Q: The target is the Antitoxin Xre/MbcA/ParS-like toxin-binding domain-containing protein from Bosea sp. ANAM02.

Target sequence: MTFSEAEIIAAAGLNPDADPHIDPMRSETAQRRLRNLVEILNKVKARFGSATLAFAWYRSEAMLGLSGKTAMKLVREGRAGEAIASVDAVDAGFHN

Starting nanobody, numbered sequentially along the chain: EVQLVESGGGLVQAGGSLRLSCVASGITLENRFVAWYRQPPGNERDWVATIFRDLTEEADSVKGRFTVSRDNAKNTLYLQMNSLEPEDTATYYCWDRRRNIWGQGTLVTVSS

Computed backbone of the complex, before any changes:
């Protein structure tokens, strides 16, 4: 999976203009959001066979039962656990 | 009520072509991740192709031969299958990721 630093920053909902002396990829908030993003994308990628499509899903498709929010929105709000649980529920039912 | 209904399967000679359709009701396929999978006899379901908005991806085993597309006005997902091989014999399913629903499938048999 290859994404630019700018794409990752945007997907994690980080502010690249906040402090020019702080690498936005290294803050505790950024690191938590990156871990959540990677976990979500890796789970979804297995169903699409493409990291590019997994990332497009992450940014753009509203998740069922979560007030129309995307996974990216949930991660930005500190609710990544809800996004992960939704993905896990789909995966659990996939083979049935 | 949400339904996905596949059609267009049948018996075809190797080298032939088929176009499969998946008509959706109760959901609008525009802006949704939808995919084609296939289940060869006695095997697990294998990913074939995915579409989201203007993005498509096909599995390496079918790339260049199969093309996924969507007609938003008809709320229908298509799979154009060209240069069919006996190994493409399977039941083909469409899948909506968001609701985790499958169609009933349409059987494609490719004879040599």
């Amino acid at each position: 999976m290859t994404f630019s630093e700018a794409e990752i920053i945007a997907a994690a909902g980080l502010n690249p203009d906040a402090d020019p002396h702080i690498d936005p990829m290294r803050s505790e908030t950024a690191q938590r959001r990156l871990r959540n993003l990677v976990e979500i994308l890796n789970k979804v990628k297995a169903r699409f066979g493409s990291a590019t499509l997994a990332f497009a899903w992450y940014r753009s498709e509203a998740m069922l039962g979560l007030s129309g929010k995307t996974a990216m929105k949930l991660v930005r709000e500190g609710r990544a656990g809800e996004a992960i649980a939704s993905v896990d529920a789909v995966d659990a039912g996939f083979h049935n | 009520e949400v339904q996905l209904v596949e059609s267009g399967g049948g018996l075809v000679q190797a080298g032939g072509s088929l176009r499969l359709s998946c008509v959706a009701s109760g959901i609008t396929l525009e802006n949704r991740f939808v995919a084609w999978y296939r289940q060869p006899p006695g095997n697990e379901r294998d990913w074939v192709a995915t579409i989201f908005r203007d993005l498509t991806e096909e599995a390496d085993s079918v790339k260049g031969r199969f093309t996924v597309s969507r007609d938003n006005a008809k709320n229908t997902l298509y799979l154009q299958m060209n240069s069919l091989e006996p190994e493409d014999t399977a039941t083909y399913y469409c899948w909506d990721r968001r609701r985790n629903i499958w169609g009933q499938g349409t059987l494609v048999t490719v004879s040599s």

A: Every structure and binding outcome here comes from computation rather than experiment.

Q: Does R98V, in the binder's CDR3, compromise recognition of the target?

A: Yes, predicted recognition is compromised. R98 rests against target A62 and hydrogen-bonds to its backbone. Valine is short and has no side-chain donor, which may explain the loss, although the mutant cannot be placed reliably enough to tell. The starting design remains the parent.

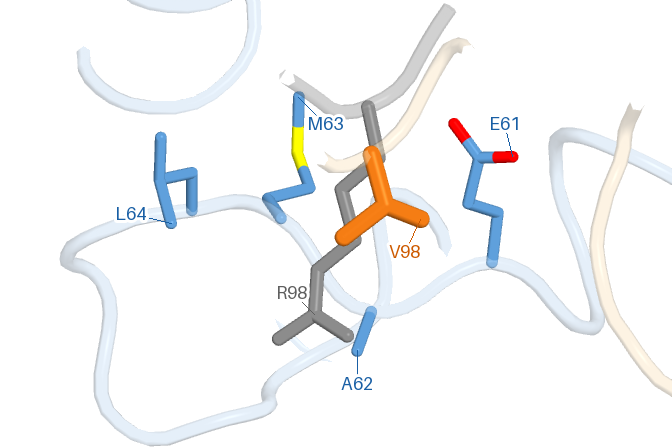
R98V near target E61, A62 and L64, with the old side chain gray, the new one orange and target residues blue. These views use one predicted model apiece and draw its polar contacts as dashes; the description keeps to bonds found in a majority of the models.

Q: Could N31D, in CDR1, weaken the interaction?

A: Unlikely; it should stay similar. Neither asparagine nor aspartate makes a lasting contact with the target, so the added negative charge apparently has little to act on. The parent keeps N31.

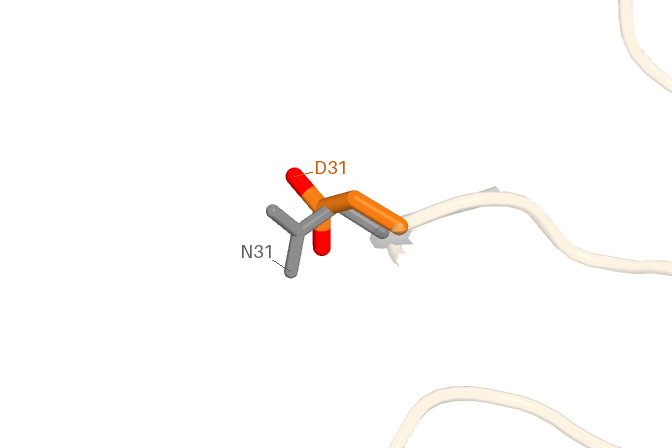
N31D, with no target residue close enough to be drawn.

Q: Does the CDR3 mutant R97N retain, exceed or fall short of the parent's binding?

A: It is predicted to exceed it by a wide margin. R97 lies against target F48, W57 and V90. Asparagine keeps only F48 of these but adds a hydrogen bond to target R47.

Other contacts shift too. Binder T50 bonds to the backbone of target F48, binder W95 meets that residue, and binder R98 trades target A62 for a salt bridge with E61. Binder F33 loses its backbone bond to E61. A smaller, neutral residue may let the binder settle better around this largely hydrophobic patch. This design becomes the parent.

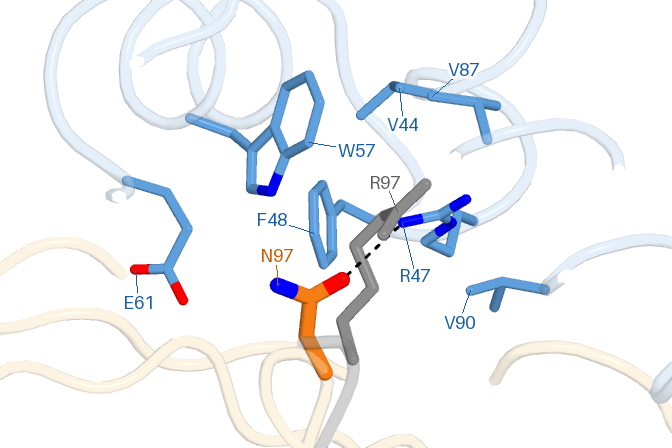
R97N among target R47, F48, W57, E61 and V90.

Q: Would R98K make the binder better?

A: Probably not; predicted binding looks unchanged. R98 forms a salt bridge with target E61 and touches L64. Lysine lies against both and bonds to E61 through its own backbone, while binder N97 also gains a bond to E61. These may offset the lost salt bridge. The parent keeps R98.

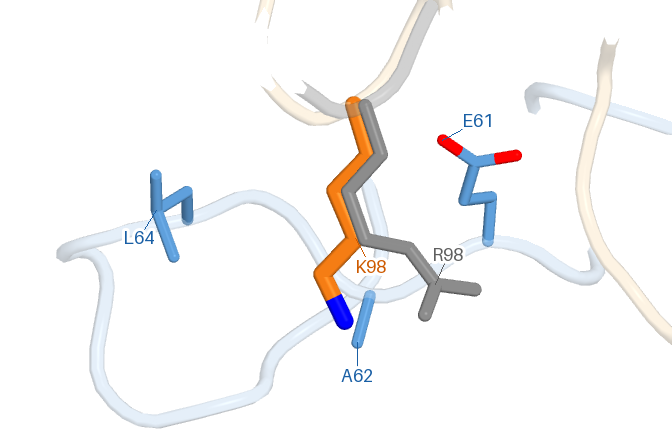
R98K beside target E61, A62 and L64.

Q: How does F52Y in CDR2, together with R98Q, affect affinity?

A: Predicted affinity increases. Y52 keeps the phenylalanine's contact with target A56 but loses S60. Q98 gives up the salt bridge, lies against target E61 and L64, and makes two hydrogen bonds: one from its own backbone to E61, another to the backbone of A62.

Binder N97 and the F33 backbone also bond to target E61, and binder R99 meets target L64. The richer network plausibly helps, but the two mutations' contributions cannot be separated here. Both carry forward.

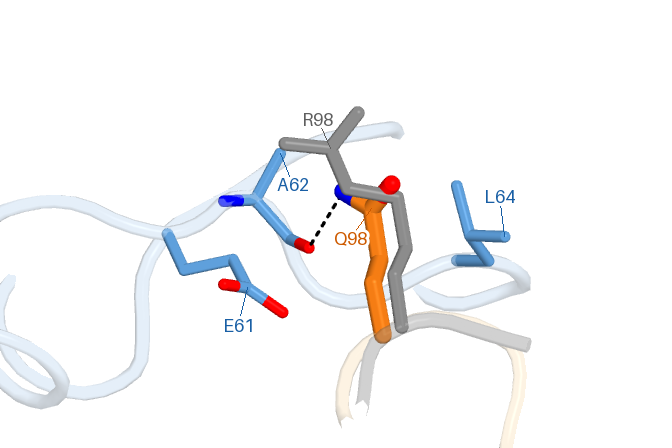
R98Q beside target E61, A62 and L64.

Q: Does N97S compromise recognition?

A: No, predicted recognition improves. Like asparagine, serine touches target F48 and hydrogen-bonds to E61, but its other bond goes to target W57 instead of R47. The gain comes even though binder F33 loses target L53 and its backbone bond to E61. A small hydroxyl side chain seems well suited to the space beside the target's aromatic rings. S97 joins the parent.

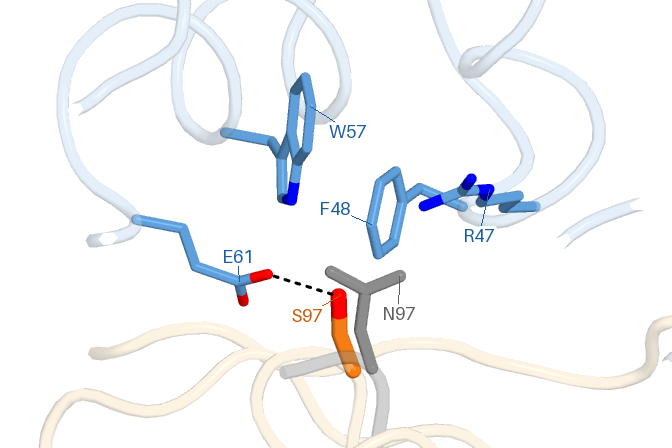
N97S among target R47, F48, W57 and E61.

Q: Could F33W, in CDR1, weaken the interaction?

A: Yes, it likely weakens it severely. F33 nestles against target F48, A56, W57 and E61, whereas the tryptophan mutant has no dependable modelled position on the target. The larger double ring may not fit this site. F33 stays.

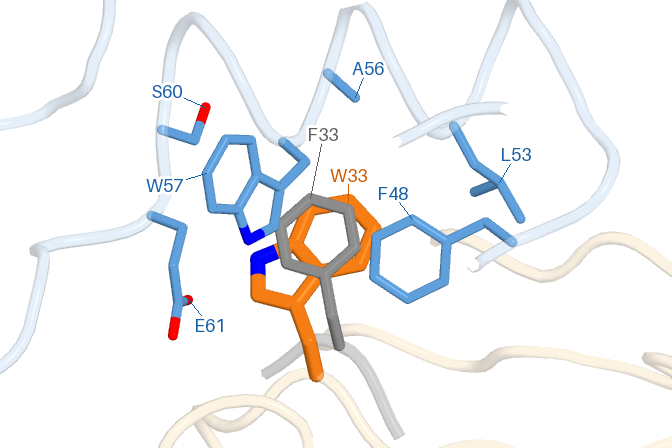
F33W facing target F48, A56, W57 and E61.

Q: With N100R in CDR3, is the parent's binding retained, exceeded or not reached?

A: The prediction falls far short. Arginine keeps the asparagine's contact with target V90 and adds a hydrogen bond to S86, while binder E57 gains target L53. However, binder W95 loses target F48, S97 loses its bond to target W57, and Q98 loses target L64. Accommodating the long side chain may disturb the rest of CDR3. The mutation is dropped.

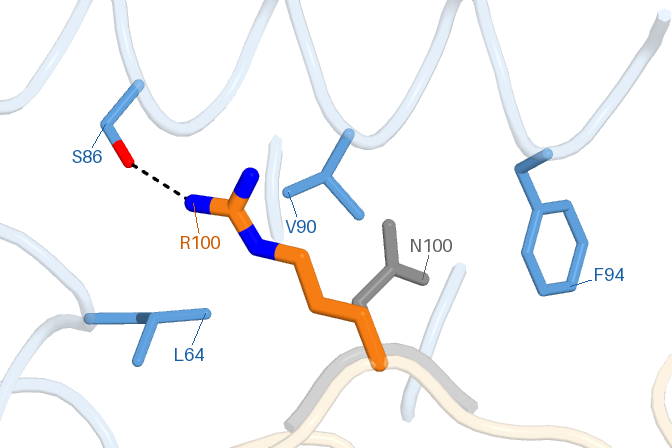
N100R near target L64, S86, V90 and F94.

Q: Would N100M make the binder better?

A: Probably not; it looks much worse in the prediction. Methionine keeps target V90 and also reaches L64, but binder Q98 and R99 both lose their contact with that leucine. It may be displacing its own neighbors. Charged or neutral, both longer replacements fare poorly, and N100 stays.

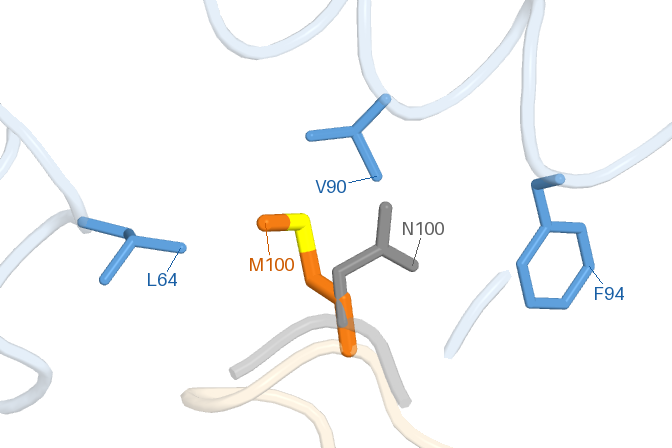
N100M beside target L64, V90 and F94.

Q: What do Y52L and E57Q, both in CDR2, do to affinity?

A: Predicted affinity decreases sharply. In the parent, Y52 touches target A56 and binder E57 touches target S50. The double mutant yields no trustworthy binding arrangement, so the damage cannot be assigned to the lost ring or the lost charge. Neither mutation is kept.

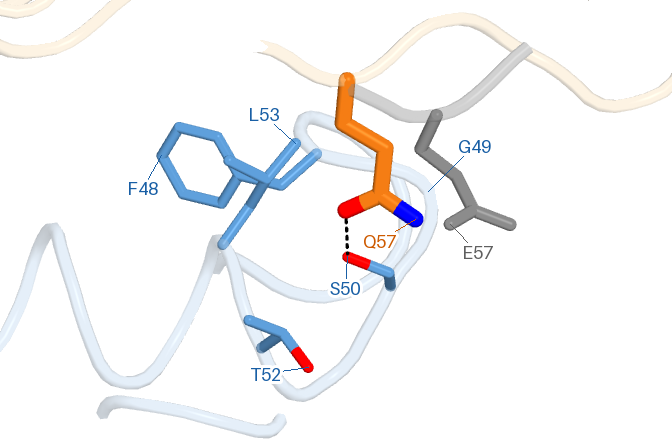
E57Q near target F48, G49, S50 and L53.

Q: Does Q98R compromise recognition?

A: Yes, heavily, according to the prediction. Arginine still lies against target E61 and restores the salt bridge. It gives up the glutamine's contact with target L64 and its hydrogen bonds to E61 and A62, and binder S97 loses its E61 bond too. In this parent, the hydrogen-bond network appears to be worth more than a charge pair. Q98 stays.

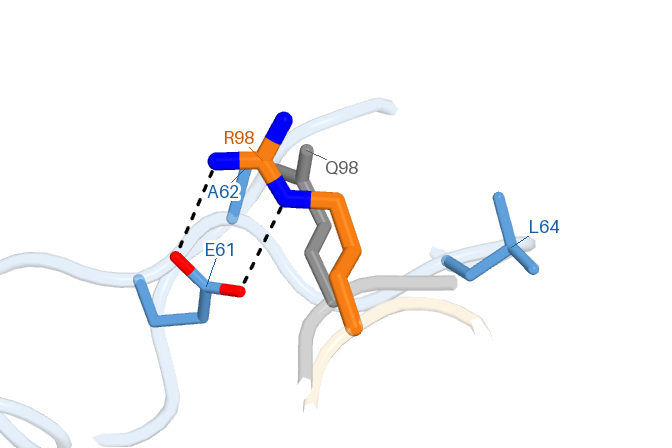
Q98R beside target E61, A62 and L64.

Q: Could T50F with Y52N, both in CDR2, weaken the interaction?

A: Yes, it likely weakens it greatly. T50 touches target F48 and L53 and bonds to the F48 backbone, while Y52 meets target A56. The mutant's placement is uncertain. Phenylalanine adds bulk and removes a hydroxyl, and asparagine removes a ring, so either or both could be responsible. The parent is unchanged.

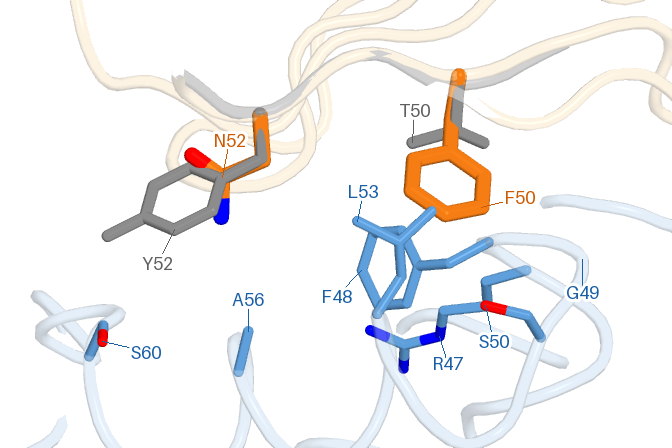
T50F and Y52N laid onto the parent's pose, near target F48, L53 and A56.

Q: Does Q98V match the parent's binding, surpass it or fall below it?

A: It is expected to fall far below. Valine keeps the contact and the backbone bond with target E61, neither of which needs an amide, but loses L64 and the bond to A62. Binder S97 also loses its bond to target W57, though F33 gains target L53. Glutamine's reach and polar tip probably both matter, and it stays.

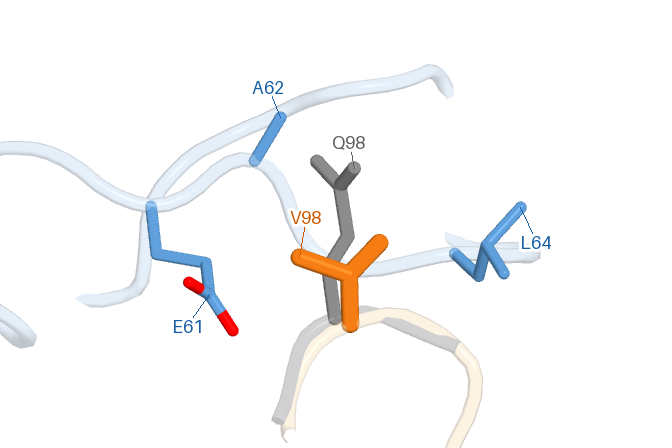
Q98V beside target E61, A62 and L64.

Q: Would S97Y combined with Q98R make the binder better?

A: Probably not; predicted binding looks much worse. Y97 covers target F48, W57 and V90, as the original arginine does, but lacks the serine's bonds to W57 and E61. R98 keeps target L64 and replaces the glutamine's hydrogen bonds with a salt bridge to E61. Binder R99 loses target L64, and F33 gains target L53. Since Q98R alone is already very damaging, the tyrosine's own effect is unclear. Both are dropped.

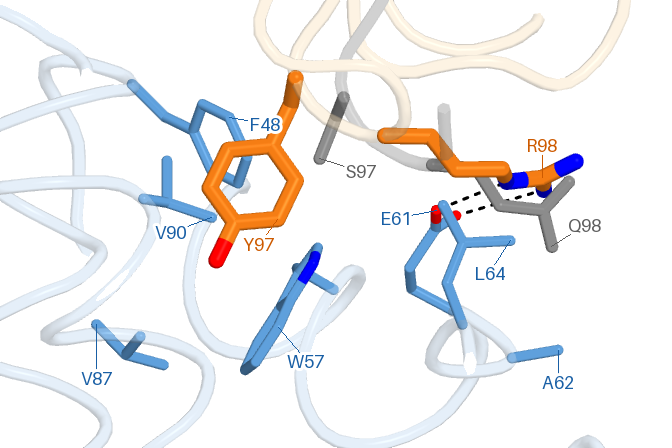
S97Y and Q98R among target F48, W57, E61, L64 and V90.

Q: What is the effect of Y52I on affinity?

A: Predicted affinity drops steeply. Y52 touches only target A56, yet with isoleucine the complex cannot be modelled with confidence. That lone contact hardly explains so large an effect. A flat ring may suit the target's helix, or support the binder's CDR2, better than a branched chain. Y52 stays.

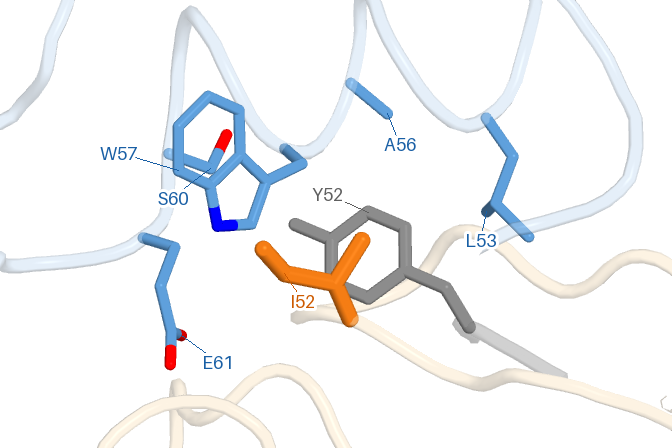
Y52I near target L53, A56, W57 and S60.

Q: Do F33L and Q98S together compromise recognition?

A: Yes, predicted recognition is badly compromised. In the parent, F33 meets target F48, A56, W57 and E61, and Q98 engages target E61, A62 and L64. The mutant has no reliable binding position. Shrinking both side chains may remove too much support, but neither can be singled out, and neither mutation carries forward.

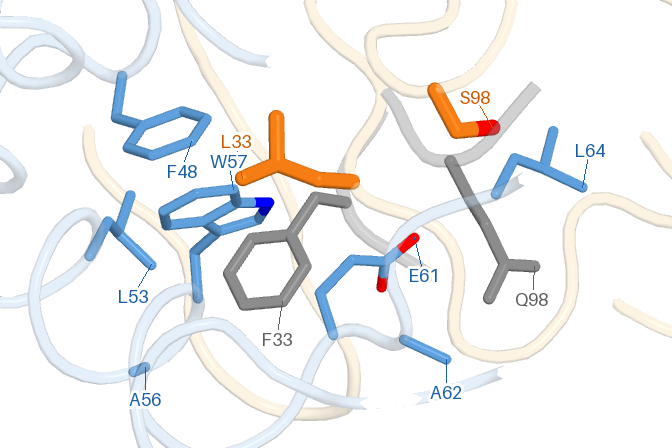
F33L and Q98S near target F48, W57, E61, A62 and L64.

Q: Could F33M weaken the interaction?

A: Yes, it likely weakens it a great deal. Methionine keeps target F48, A56 and W57, adds L53, and swaps packing against E61 for a backbone bond to it. Binder E57 also gains target L53. Yet binder S97 loses its bond to target E61, and Q98 loses target L64. A flexible chain may brace this region less well than a phenyl ring. F33 stays.

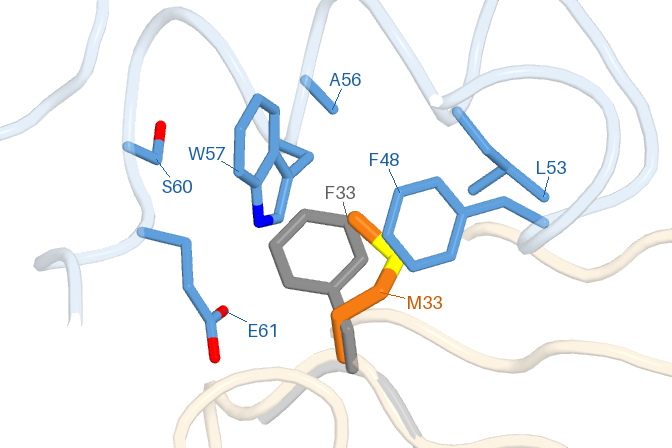
F33M among target F48, L53, A56, W57 and E61.

Q: Which design is best overall?

A: The one carrying F52Y, R97S and R98Q, which has a confidently modelled interface and is predicted to bind far better than the start.

Final sequence: EVQLVESGGGLVQAGGSLRLSCVASGITLENRFVAWYRQPPGNERDWVATIYRDLTEEADSVKGRFTVSRDNAKNTLYLQMNSLEPEDTATYYCWDSQRNIWGQGTLVTVSS

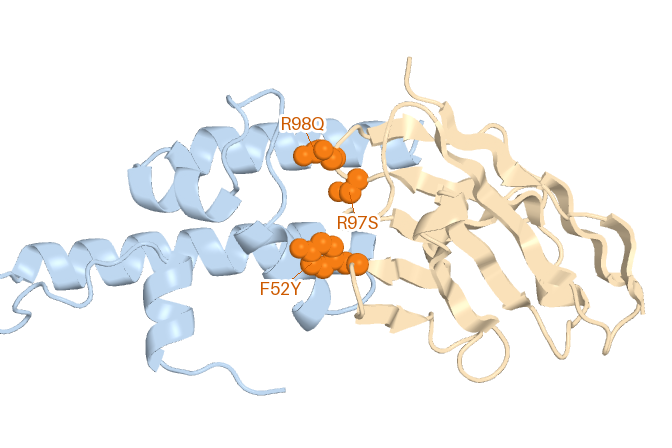
The final complex, with the target pale blue, the binder pale orange and side chains that differ from the start as orange spheres.

Q: What does this target want from a binder?

A: The predictions favor close packing around target F48, with hydrogen bonds to target W57, E61 and A62. On the binder, that means phenylalanine at 33, a small polar residue at 97, preferably serine, and glutamine at 98 to span target E61 through L64. They also favor an aromatic ring at 52, against target A56, and the compact asparagine at 100, against target V90.

Binder T50 bonds to the backbone of target F48, though it is never changed alone. Binder Y37, W95 and W102 meet target F94, and binder W47 covers target F48 and G49; their tolerance for mutation is untested.

The predictions disfavor tryptophan or methionine at binder position 33, isoleucine at 52, arginine at 97, valine at 98 and long side chains at 100. An added salt bridge or extra contact is best avoided when it costs CDR3 its hydrogen bonds or its hold on target L64.